# Designing a nanobody against YjcQ

The target is the YjcQ protein from Coriobacteriales, possibly a single domain of it.

Target sequence: MAKNDMYVVMYRIIAYLYDCMKRGVEPEDAMWSSHAMGIPESYWTSIVEQLVSHGYITGVGIEEYFGGERMVSIFRPEVTMEGLAFAEENSMMGKARKFLQDAKAAIPFI

Starting nanobody, numbered sequentially rather than by an antibody scheme: QVQLVETGGGLVQPGGSLRLSCTASGFSISYYPMTWYRQAPGKQRELVAVISSSGSRTNYTDSVRGRFTISRDNTKNMVYLQMNSLKPEDTAVYYCNVGKSGSWGQGTQVTVSS

A model of the two together, with the target as the first chain:
């Protein structure tokens, strides 16, 4: 598994947003952005769209421009119960968590 | 209250340049894609350009590609449209917008005529 793996990025996003929810603070865009993840914005947008479409996060919108250019609007991003269950129970998310633990990633694990 | 104020329009000759500015107040633009639209007399308002919330992705309608550049400064809560090589068909009222929201300001008139 690599640091740009989709499940690694999803785990980092869910873990960050959930930590913000537990602490009662507004997430900072820079902390979970494509730049923070070290990935192209188009790939980041696809990952966020997956999280939104599966109901794993809310408070984020996806809009399409010029017949195909999708962009993210951030309103009040939060993790759902379904997103937490996905992070804890999905086998690939378990592998992503282990990858991040083995790399000693400085993130708020779930 | 949410407000968008467009400035920088004017009368210019073909081949000239103008830089439009959009000042946003009442909210932070840093969370949203920002857009420029234009409306010529008797025509429907059309999307001209879009810029992602971070500013890293942009796109344009075909008729302005290579001539217009959208940019943003999230720290000043401002969006810009640099318009070069202007043509008479660019004559319109230009509006900035938050994505496709339709929260319009008064716009700024751009007239390209000899």
């Amino acid at each position: 598994m690599a640091k740009n793996d989709m499940y690694v990025v999803m785990y980092r996003i869910i873990a960050y947003l959930y930590d913000c929810m537990k602490r009662g603070v507004e997430p900072e865009d820079a902390m979970w952005s494509s730049h923070a993840m070290g990935i192209p914005e188009s790939y980041w947008t696809s990952i966020v769209e997956q999280l939104v479409s599966h109901g794993y996060i809310t408070g984020v919108g996806i809009e399409e421009y010029f017949g195909g250019e999708r962009m993210v609007s951030i309103f009040r991003p939060e993790v759902t119960m379904e997103g937490l269950a996905f992070a804890e129970e999905n086998s690939m998310m378990g592998k992503a968590r282990k990858f991040l633990q083995d790399a000693k990633a400085a993130i708020p694990f779930i | 209250q949410v407000q968008l104020v467009e400035t920088g329009g004017g009368l210019v000759q073909p081949g000239g340049s103008l830089r439009l500015s959009c000042t946003a107040s009442g909210f932070s633009i840093s969370y949203y894609p920002m857009t420029w639209y234009r409306q010529a007399p008797g025509k429907q308002r059309e999307l001209v350009a879009v810029i992602s919330s971070s500013g890293s992705r942009t796109n344009y309608t075909d008729s302005v590609r290579g001539r217009f550049t959208i940019s943003r400064d999230n720290t000043k809560n401002m969006v810009y449209l640099q318009m070069n090589s202007l043509k008479p068909e660019d004559t319109a009222v230009y509006y900035c917008n938050v994505g496709k929201s339709g929260s319009w300001g008064q716009g700024t008139q751009v007239t390209v005529s000899s």

All structures and binding effects described here are computed, not measured.

## CDR1 and the contacts around target Tyr65 and Phe66

Q: What does Ser30Lys do in CDR1 of the nanobody?

A: Predicted affinity increases, and this variant becomes the incumbent, the best design so far and the basis for further mutations. Both serine and lysine only graze target Asp29, while the binder's Tyr31 loses its contact with that residue. A positive charge near the aspartate may help, but no new bond explains the gain.

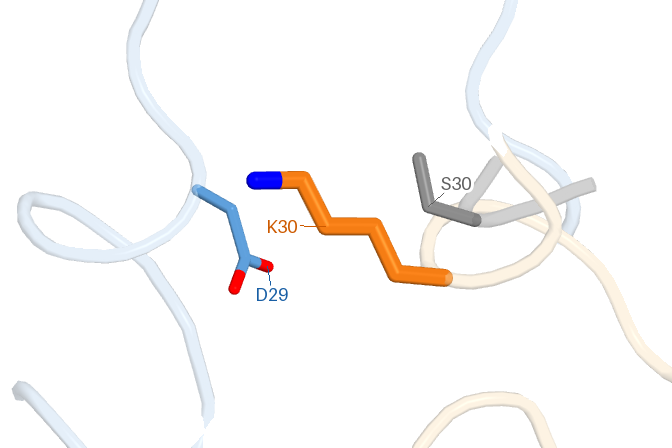
Ser30Lys beside target Asp29, with the old side chain gray, the new one orange and target residues blue. The close-ups each come from a single predicted structure, whose polar contacts are dashed; the text counts only contacts that most of the models share.

Q: How does Asn59Val fare in CDR2?

A: Predicted affinity decreases sharply. Valine keeps asparagine's contact with target Phe66 and adds Glu69. Elsewhere, binder Arg57 gains a salt bridge to target Glu41, but binder Ser56 loses its hydrogen bond there, and CDR1 loses some contact with target Tyr65 and Ser73. The branched side chain may shift how the loops sit.

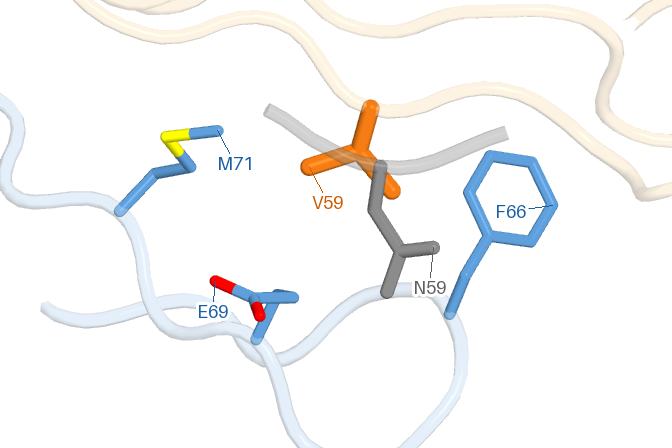
Asn59Val with target Phe66, Glu69 and Met71.

Q: What follows from Lys100Asn in CDR3?

A: The variant shows a decrease in predicted affinity. Lysine lies against target Glu63 and Tyr65 and hydrogen-bonds to the Glu64 backbone. Asparagine keeps Tyr65 but bonds to Glu63 through backbone instead. Binder Ser52 and Ser54 also lose their hydrogen bonds to target Glu41, so the cost may arise partly in CDR2.

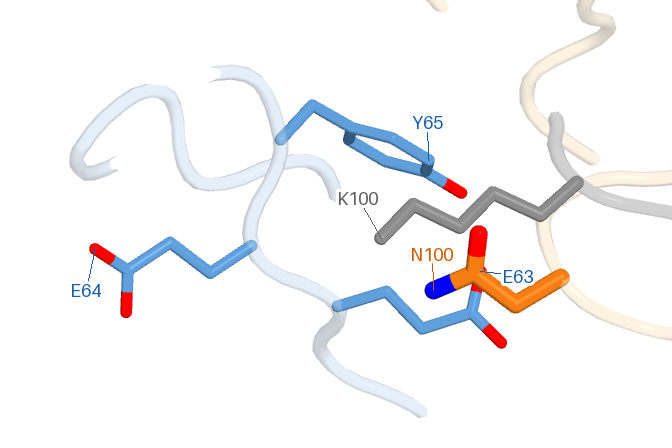
Lys100Asn with target Glu63, Glu64 and Tyr65.

## CDR1 and CDR2 along the target's strands

Q: What happens when Ser53Arg, Ser54Leu and Asn59Ala enter CDR2 together?

A: Predicted affinity increases, and all three are carried forward. Ser53 hardly reaches target Glu41, whereas arginine forms a salt bridge with target Asp29 and rests against Ile74. Leu54 gives up serine's hydrogen bond to target Glu41, and Ala59 touches target Phe66 and Glu69. Arginine's new contacts are a plausible source of the gain, but no mutation is isolated.

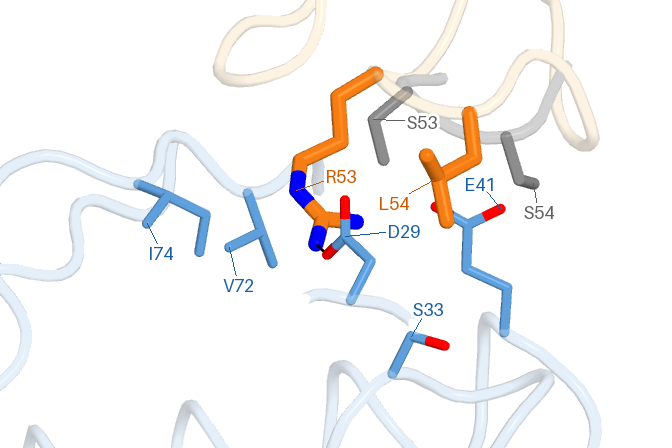
Ser53Arg and Ser54Leu with target Asp29, Ser33, Glu41, Val72 and Ile74.

Q: How does the design respond to Tyr31Gln, Val50Leu and Ala59Tyr?

A: Predicted affinity decreases steeply, and the variant cannot be placed reliably on the target. In the incumbent, Tyr31 hydrogen-bonds to target Glu26 and pairs backbones with Ile74, Val50 nestles among target Tyr65, Phe66 and Met71, and Ala59 also meets Phe66. Enlarging both of those small residues could crowd this hydrophobic patch.

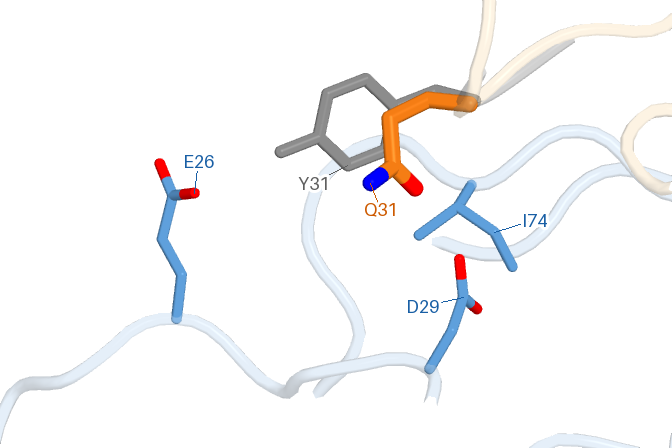
Tyr31Gln laid onto the earlier design's pose, with target Glu26, Asp29 and Ile74.

Q: What is the effect of Pro33Phe in CDR1?

A: A large decrease in predicted affinity follows. Phenylalanine retains proline's contacts with target Tyr65, Met71 and Ser73, adds Glu63 and Val72, and makes a backbone hydrogen bond to Ser73. However, binder Lys100 loses its hold on target Glu64 and Tyr65, and binder Tyr31 its bond to target Glu26. The ring may win its contacts by displacing neighbors.

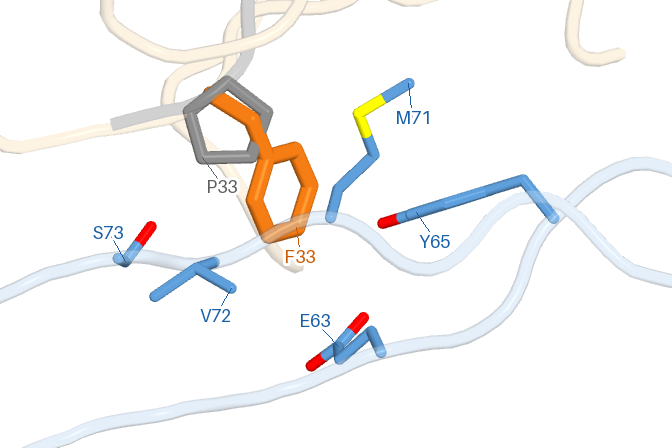
Pro33Phe with target Glu63, Tyr65, Met71, Val72 and Ser73.

## Around target Asp29, Trp44 and Ile74

Q: What comes of pairing Tyr31His with Arg53Tyr?

A: The pair increases predicted affinity and gives a new incumbent. His31 hydrogen-bonds to target Asp29 in place of Glu26 and keeps the backbone pairing with Ile74. Tyr53 gives up arginine's salt bridge but lies against target Trp44 as well as Ile74. Binder Leu54 and Arg57 also gain contact with target Glu41 and Ser42, respectively. The mutations may cooperate, with histidine serving the aspartate while tyrosine covers the hydrophobic surface.

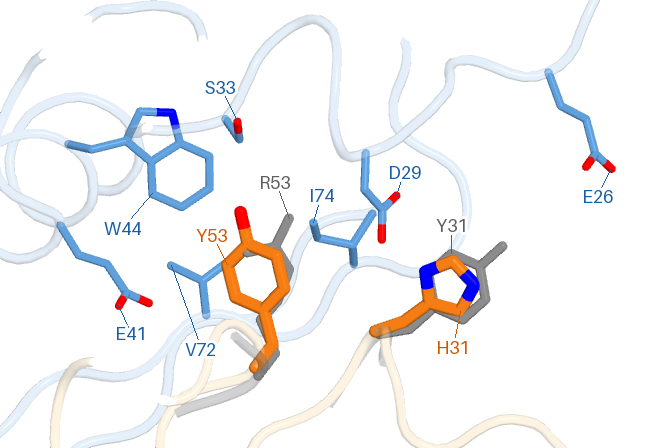
Arg53Tyr and Tyr31His with target Glu26, Asp29, Ser33, Glu41, Trp44, Val72 and Ile74.

Q: Where do Tyr32Asn and Ser52Thr lead?

A: Predicted affinity decreases. Tyr32 rests on target Ser73 and Phe75, which the shorter asparagine only brushes. Thr52 touches target Glu41 and Met71 but lacks serine's hydrogen bond to Glu41. Either loss could account for the result.

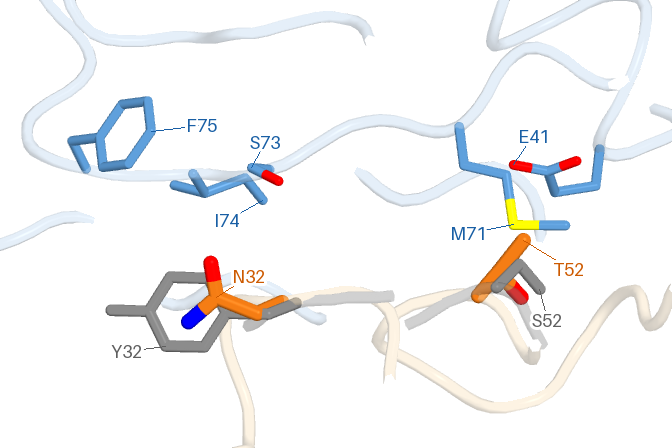
Tyr32Asn and Ser52Thr with target Glu41, Met71, Ser73, Ile74 and Phe75.

Q: What does Tyr53Met do by itself?

A: Predicted affinity is essentially unchanged, so the incumbent keeps tyrosine. Methionine maintains contact with target Trp44 and Ile74 and adds Val72. This suggests that hydrophobic bulk matters more here than an aromatic ring or hydroxyl group.

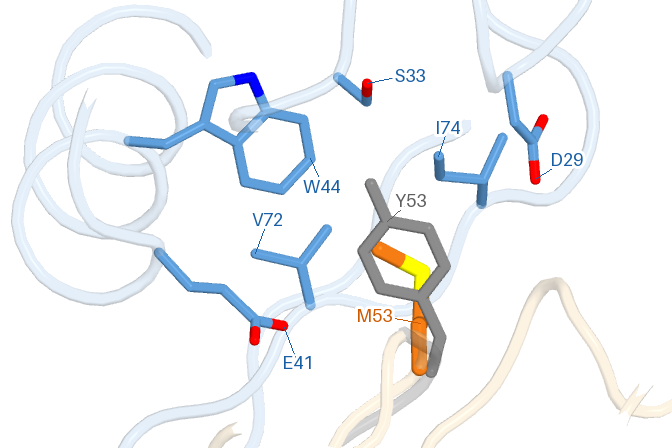
Tyr53Met with target Asp29, Ser33, Glu41, Trp44, Val72 and Ile74.

Q: How do His31Tyr, Tyr53Lys and Lys100Pro fare together?

A: Predicted affinity decreases greatly, with no dependable model of the complex. The mutations replace histidine's bond to target Asp29, put a charge beside target Trp44 and Ile74, and remove the lysine that bonds to the target's Glu64 backbone. Proline may also constrain CDR3, but the effects cannot be separated.

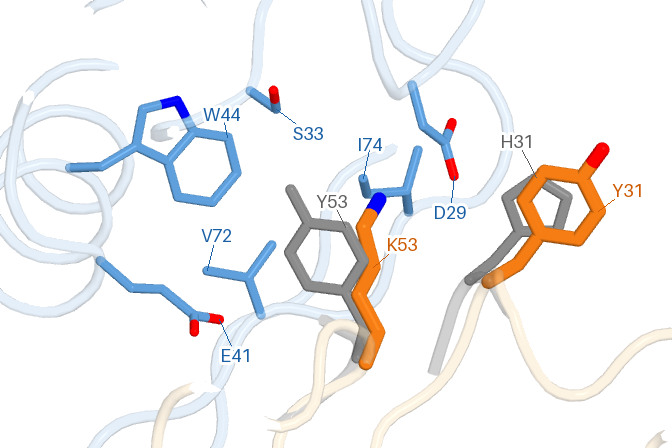
Tyr53Lys and His31Tyr laid onto the earlier design's pose, with target Asp29, Ser33, Glu41, Trp44, Val72 and Ile74.

## CDR3 and the center of the interface

Q: What does Lys100Tyr change?

A: Predicted affinity stays about level, and the incumbent stands. Tyrosine abandons lysine's contacts with target Glu64 and Tyr65 and meets Phe75 instead, while binder Pro33 picks up target Tyr65 and Val72. Lysine's charge and hydrogen bond therefore seem replaceable when other contacts compensate.

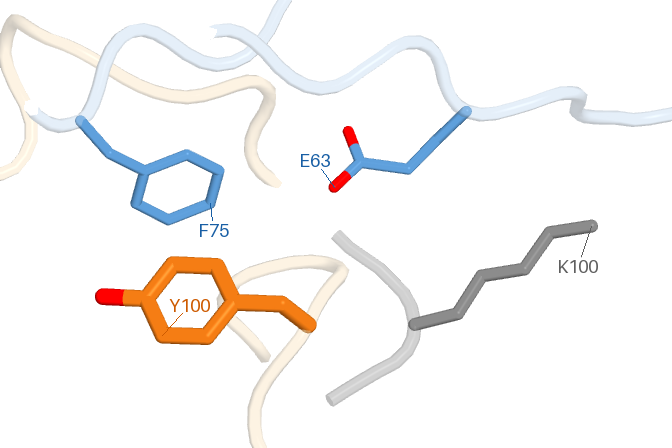
Lys100Tyr with target Glu63 and Phe75, the old binder laid onto the new pose.

Q: What results from Tyr32Glu, Pro33Glu and Arg57Leu?

A: Predicted affinity decreases heavily, and the binding position becomes uncertain. In the incumbent, Arg57 forms a salt bridge with target Glu69 and hydrogen-bonds to Thr45 and the Arg70 backbone, none of which a leucine side chain can do. The glutamates bring negative charge to positions that touch target Phe75, Ser73 and Met71, on an already acidic face. Any of these changes could be costly.

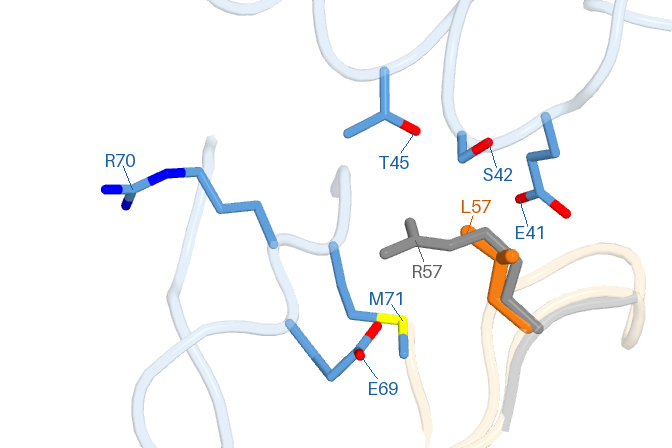
Arg57Leu laid onto the earlier design's pose, with target Glu41, Ser42, Thr45, Glu69, Arg70 and Met71.

## From target Phe75 to Glu41

Q: How does the combination of Tyr32Phe and Tyr53Trp compare?

A: There is little change in predicted affinity, and neither mutation is kept. Phe32 preserves the contacts with target Ser73 and Phe75, suggesting that the hydroxyl is dispensable. Trp53 extends beyond target Trp44 and Ile74 to Asp29, Ser33 and Val72, yet the variant draws no clear benefit from that wider coverage.

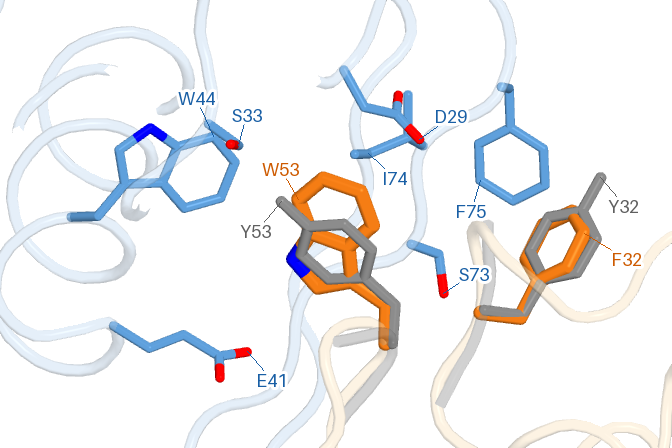
Tyr53Trp and Tyr32Phe with target Asp29, Ser33, Glu41, Trp44, Ser73, Ile74 and Phe75.

Q: What do Ser52Ile and Tyr53Asn do?

A: They bring a large decrease in predicted affinity. Isoleucine touches target Met71 but loses serine's bond to Glu41. Asparagine leaves target Trp44 and hydrogen-bonds to the Ile74 backbone, while binder His31 loses its own pairing there. The new polar group may be competing with CDR1 for that backbone.

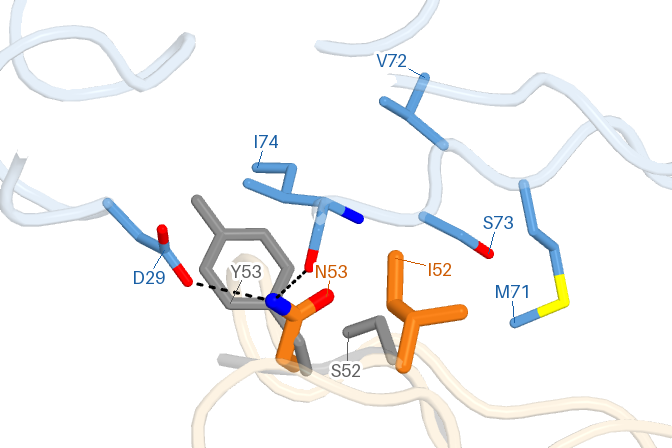
Tyr53Asn and Ser52Ile with target Asp29, Met71, Val72, Ser73 and Ile74, the old binder laid onto the new pose.

Q: What is the outcome of Leu54Ser with Lys100Arg?

A: Predicted affinity holds roughly steady, leaving the incumbent in place. Serine trades leucine's contacts with target His35 and Glu41 for a hydrogen bond to Glu41. Arginine preserves lysine's interactions with target Glu64 and Tyr65 and adds Glu63. Both look like even exchanges, although opposing effects could cancel.

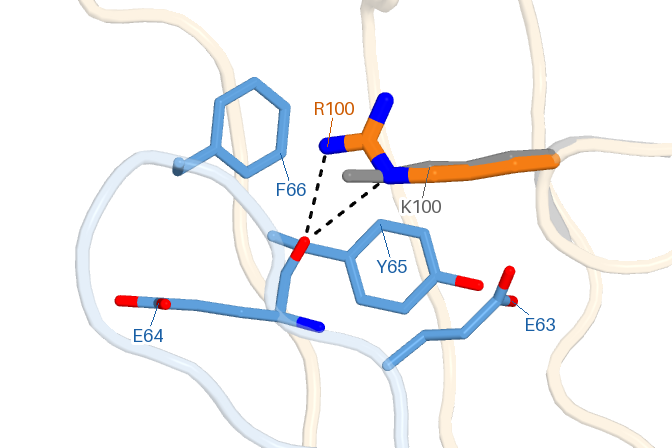
Lys100Arg with target Glu63, Glu64, Tyr65 and Phe66.

## The CDR1 and CDR2 faces

Q: What happens with His31Tyr, Pro33Leu and Ala59Asn?

A: Predicted affinity decreases substantially, and no trustworthy bound arrangement emerges. The residues replaced meet target Asp29 and Ile74 (His31), Met71 and Ser73 (Pro33), and Phe66 and Glu69 (Ala59). Tyr31 and Asn59 both occur in earlier incumbents, so suspicion falls on losing the compact proline, though this variant does not isolate it.

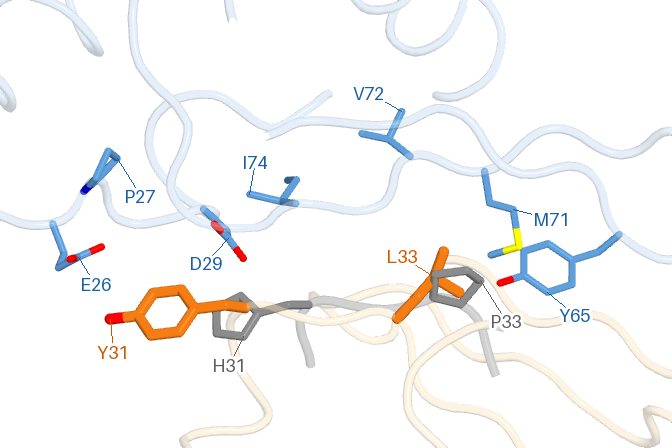
His31Tyr and Pro33Leu with target Glu26, Pro27, Asp29, Tyr65, Met71, Val72 and Ile74.

Q: How do Val50Tyr and Tyr53Arg affect the design?

A: The decrease in predicted affinity is large, and the nanobody's placement is left unresolved. Arginine replaces the ring lying against target Trp44 and Ile74, but an earlier incumbent accommodates it. The likelier problem is fitting tyrosine into valine's space among target Tyr65, Phe66 and Met71.

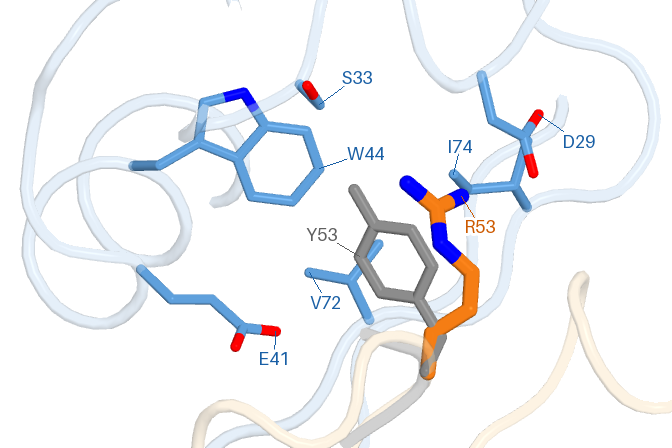
Tyr53Arg laid onto the earlier design's pose, with target Asp29, Ser33, Glu41, Trp44, Val72 and Ile74.

Q: What does Tyr53Lys do alone?

A: It decreases predicted affinity. Lysine still touches target Ile74 but loses Trp44, and it forms no salt bridge with Asp29 as arginine once did. Binder Ser52 and Leu54 also disengage from target Glu41. Since methionine is tolerated, the comparison suggests that a charged tip suits this spot less well than a nonpolar one.

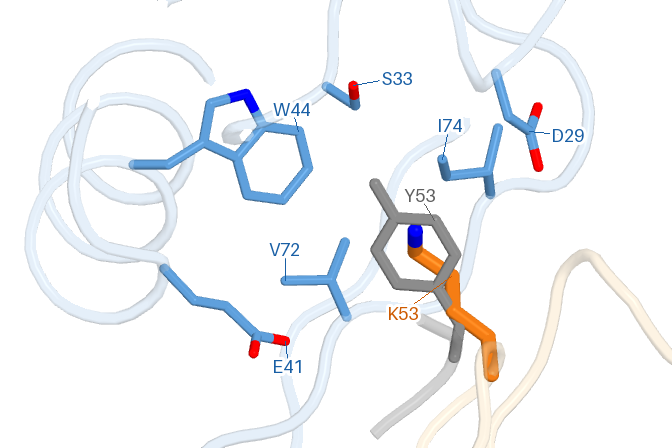
Tyr53Lys with target Asp29, Ser33, Glu41, Trp44, Val72 and Ile74.

Q: What follows from Lys30Arg, Ser52Leu and Ser56Asn?

A: Predicted affinity decreases markedly, and modelling yields no credible complex. Lys30 only skims target Asp29, and arginine preserves its charge. Both serines, however, hydrogen-bond to target Glu41. Leucine cannot do so and asparagine has a different reach, so disruption there is a reasonable explanation.

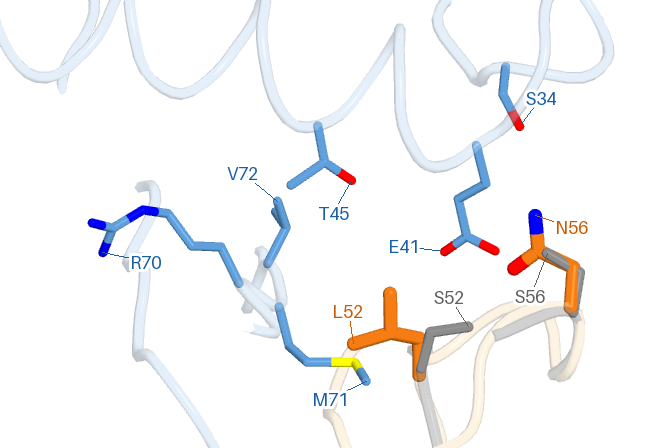
Ser52Leu and Ser56Asn laid onto the earlier design's pose, with target Ser34, Glu41, Thr45, Arg70, Met71 and Val72.

## The whole interface

The best design overall carries Ser30Lys, Tyr31His, Ser53Tyr, Ser54Leu and Asn59Ala. Its predicted affinity is far higher than that of the starting nanobody, and its interface is modelled with confidence.

Final sequence: QVQLVETGGGLVQPGGSLRLSCTASGFSIKHYPMTWYRQAPGKQRELVAVISYLGSRTAYTDSVRGRFTISRDNTKNMVYLQMNSLKPEDTAVYYCNVGKSGSWGQGTQVTVSS

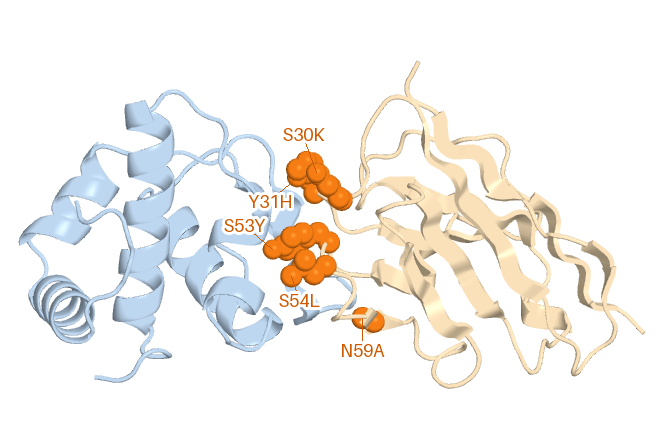
The whole final complex, with the target pale blue, the binder pale orange and side chains that differ from the start as orange spheres.

The predictions favor a binder that covers this target's hydrophobic patches while supplying hydrogen-bond donors to its acidic residues. In CDR1, they favor lysine at 30, histidine at 31 to meet target Asp29 and the Ile74 backbone, and an aromatic ring at 32 against target Phe75. At binder position 53, tyrosine, methionine or tryptophan can cover target Trp44 and Ile74.

Compact binder residues, Pro33, Val50 and Ala59, appear to suit the surface formed by target Tyr65, Phe66 and Met71. The binder's Ser52 and Ser56 engage target Glu41, and its Arg57 links target Thr45, Glu69 and Arg70. Binder positions 54 and 100 look more flexible, accepting leucine or serine at 54 and lysine, arginine or tyrosine at 100.

The predictions disfavor phenylalanine at 33, lysine at 53, valine at 59 and asparagine at 100. Variants that enlarge position 50, replace Ser52 or Arg57, or put acidic residues in CDR1 also fare worse, though always alongside other mutations. Above all, avoid adding contacts at one position at the expense of those its neighbors already make.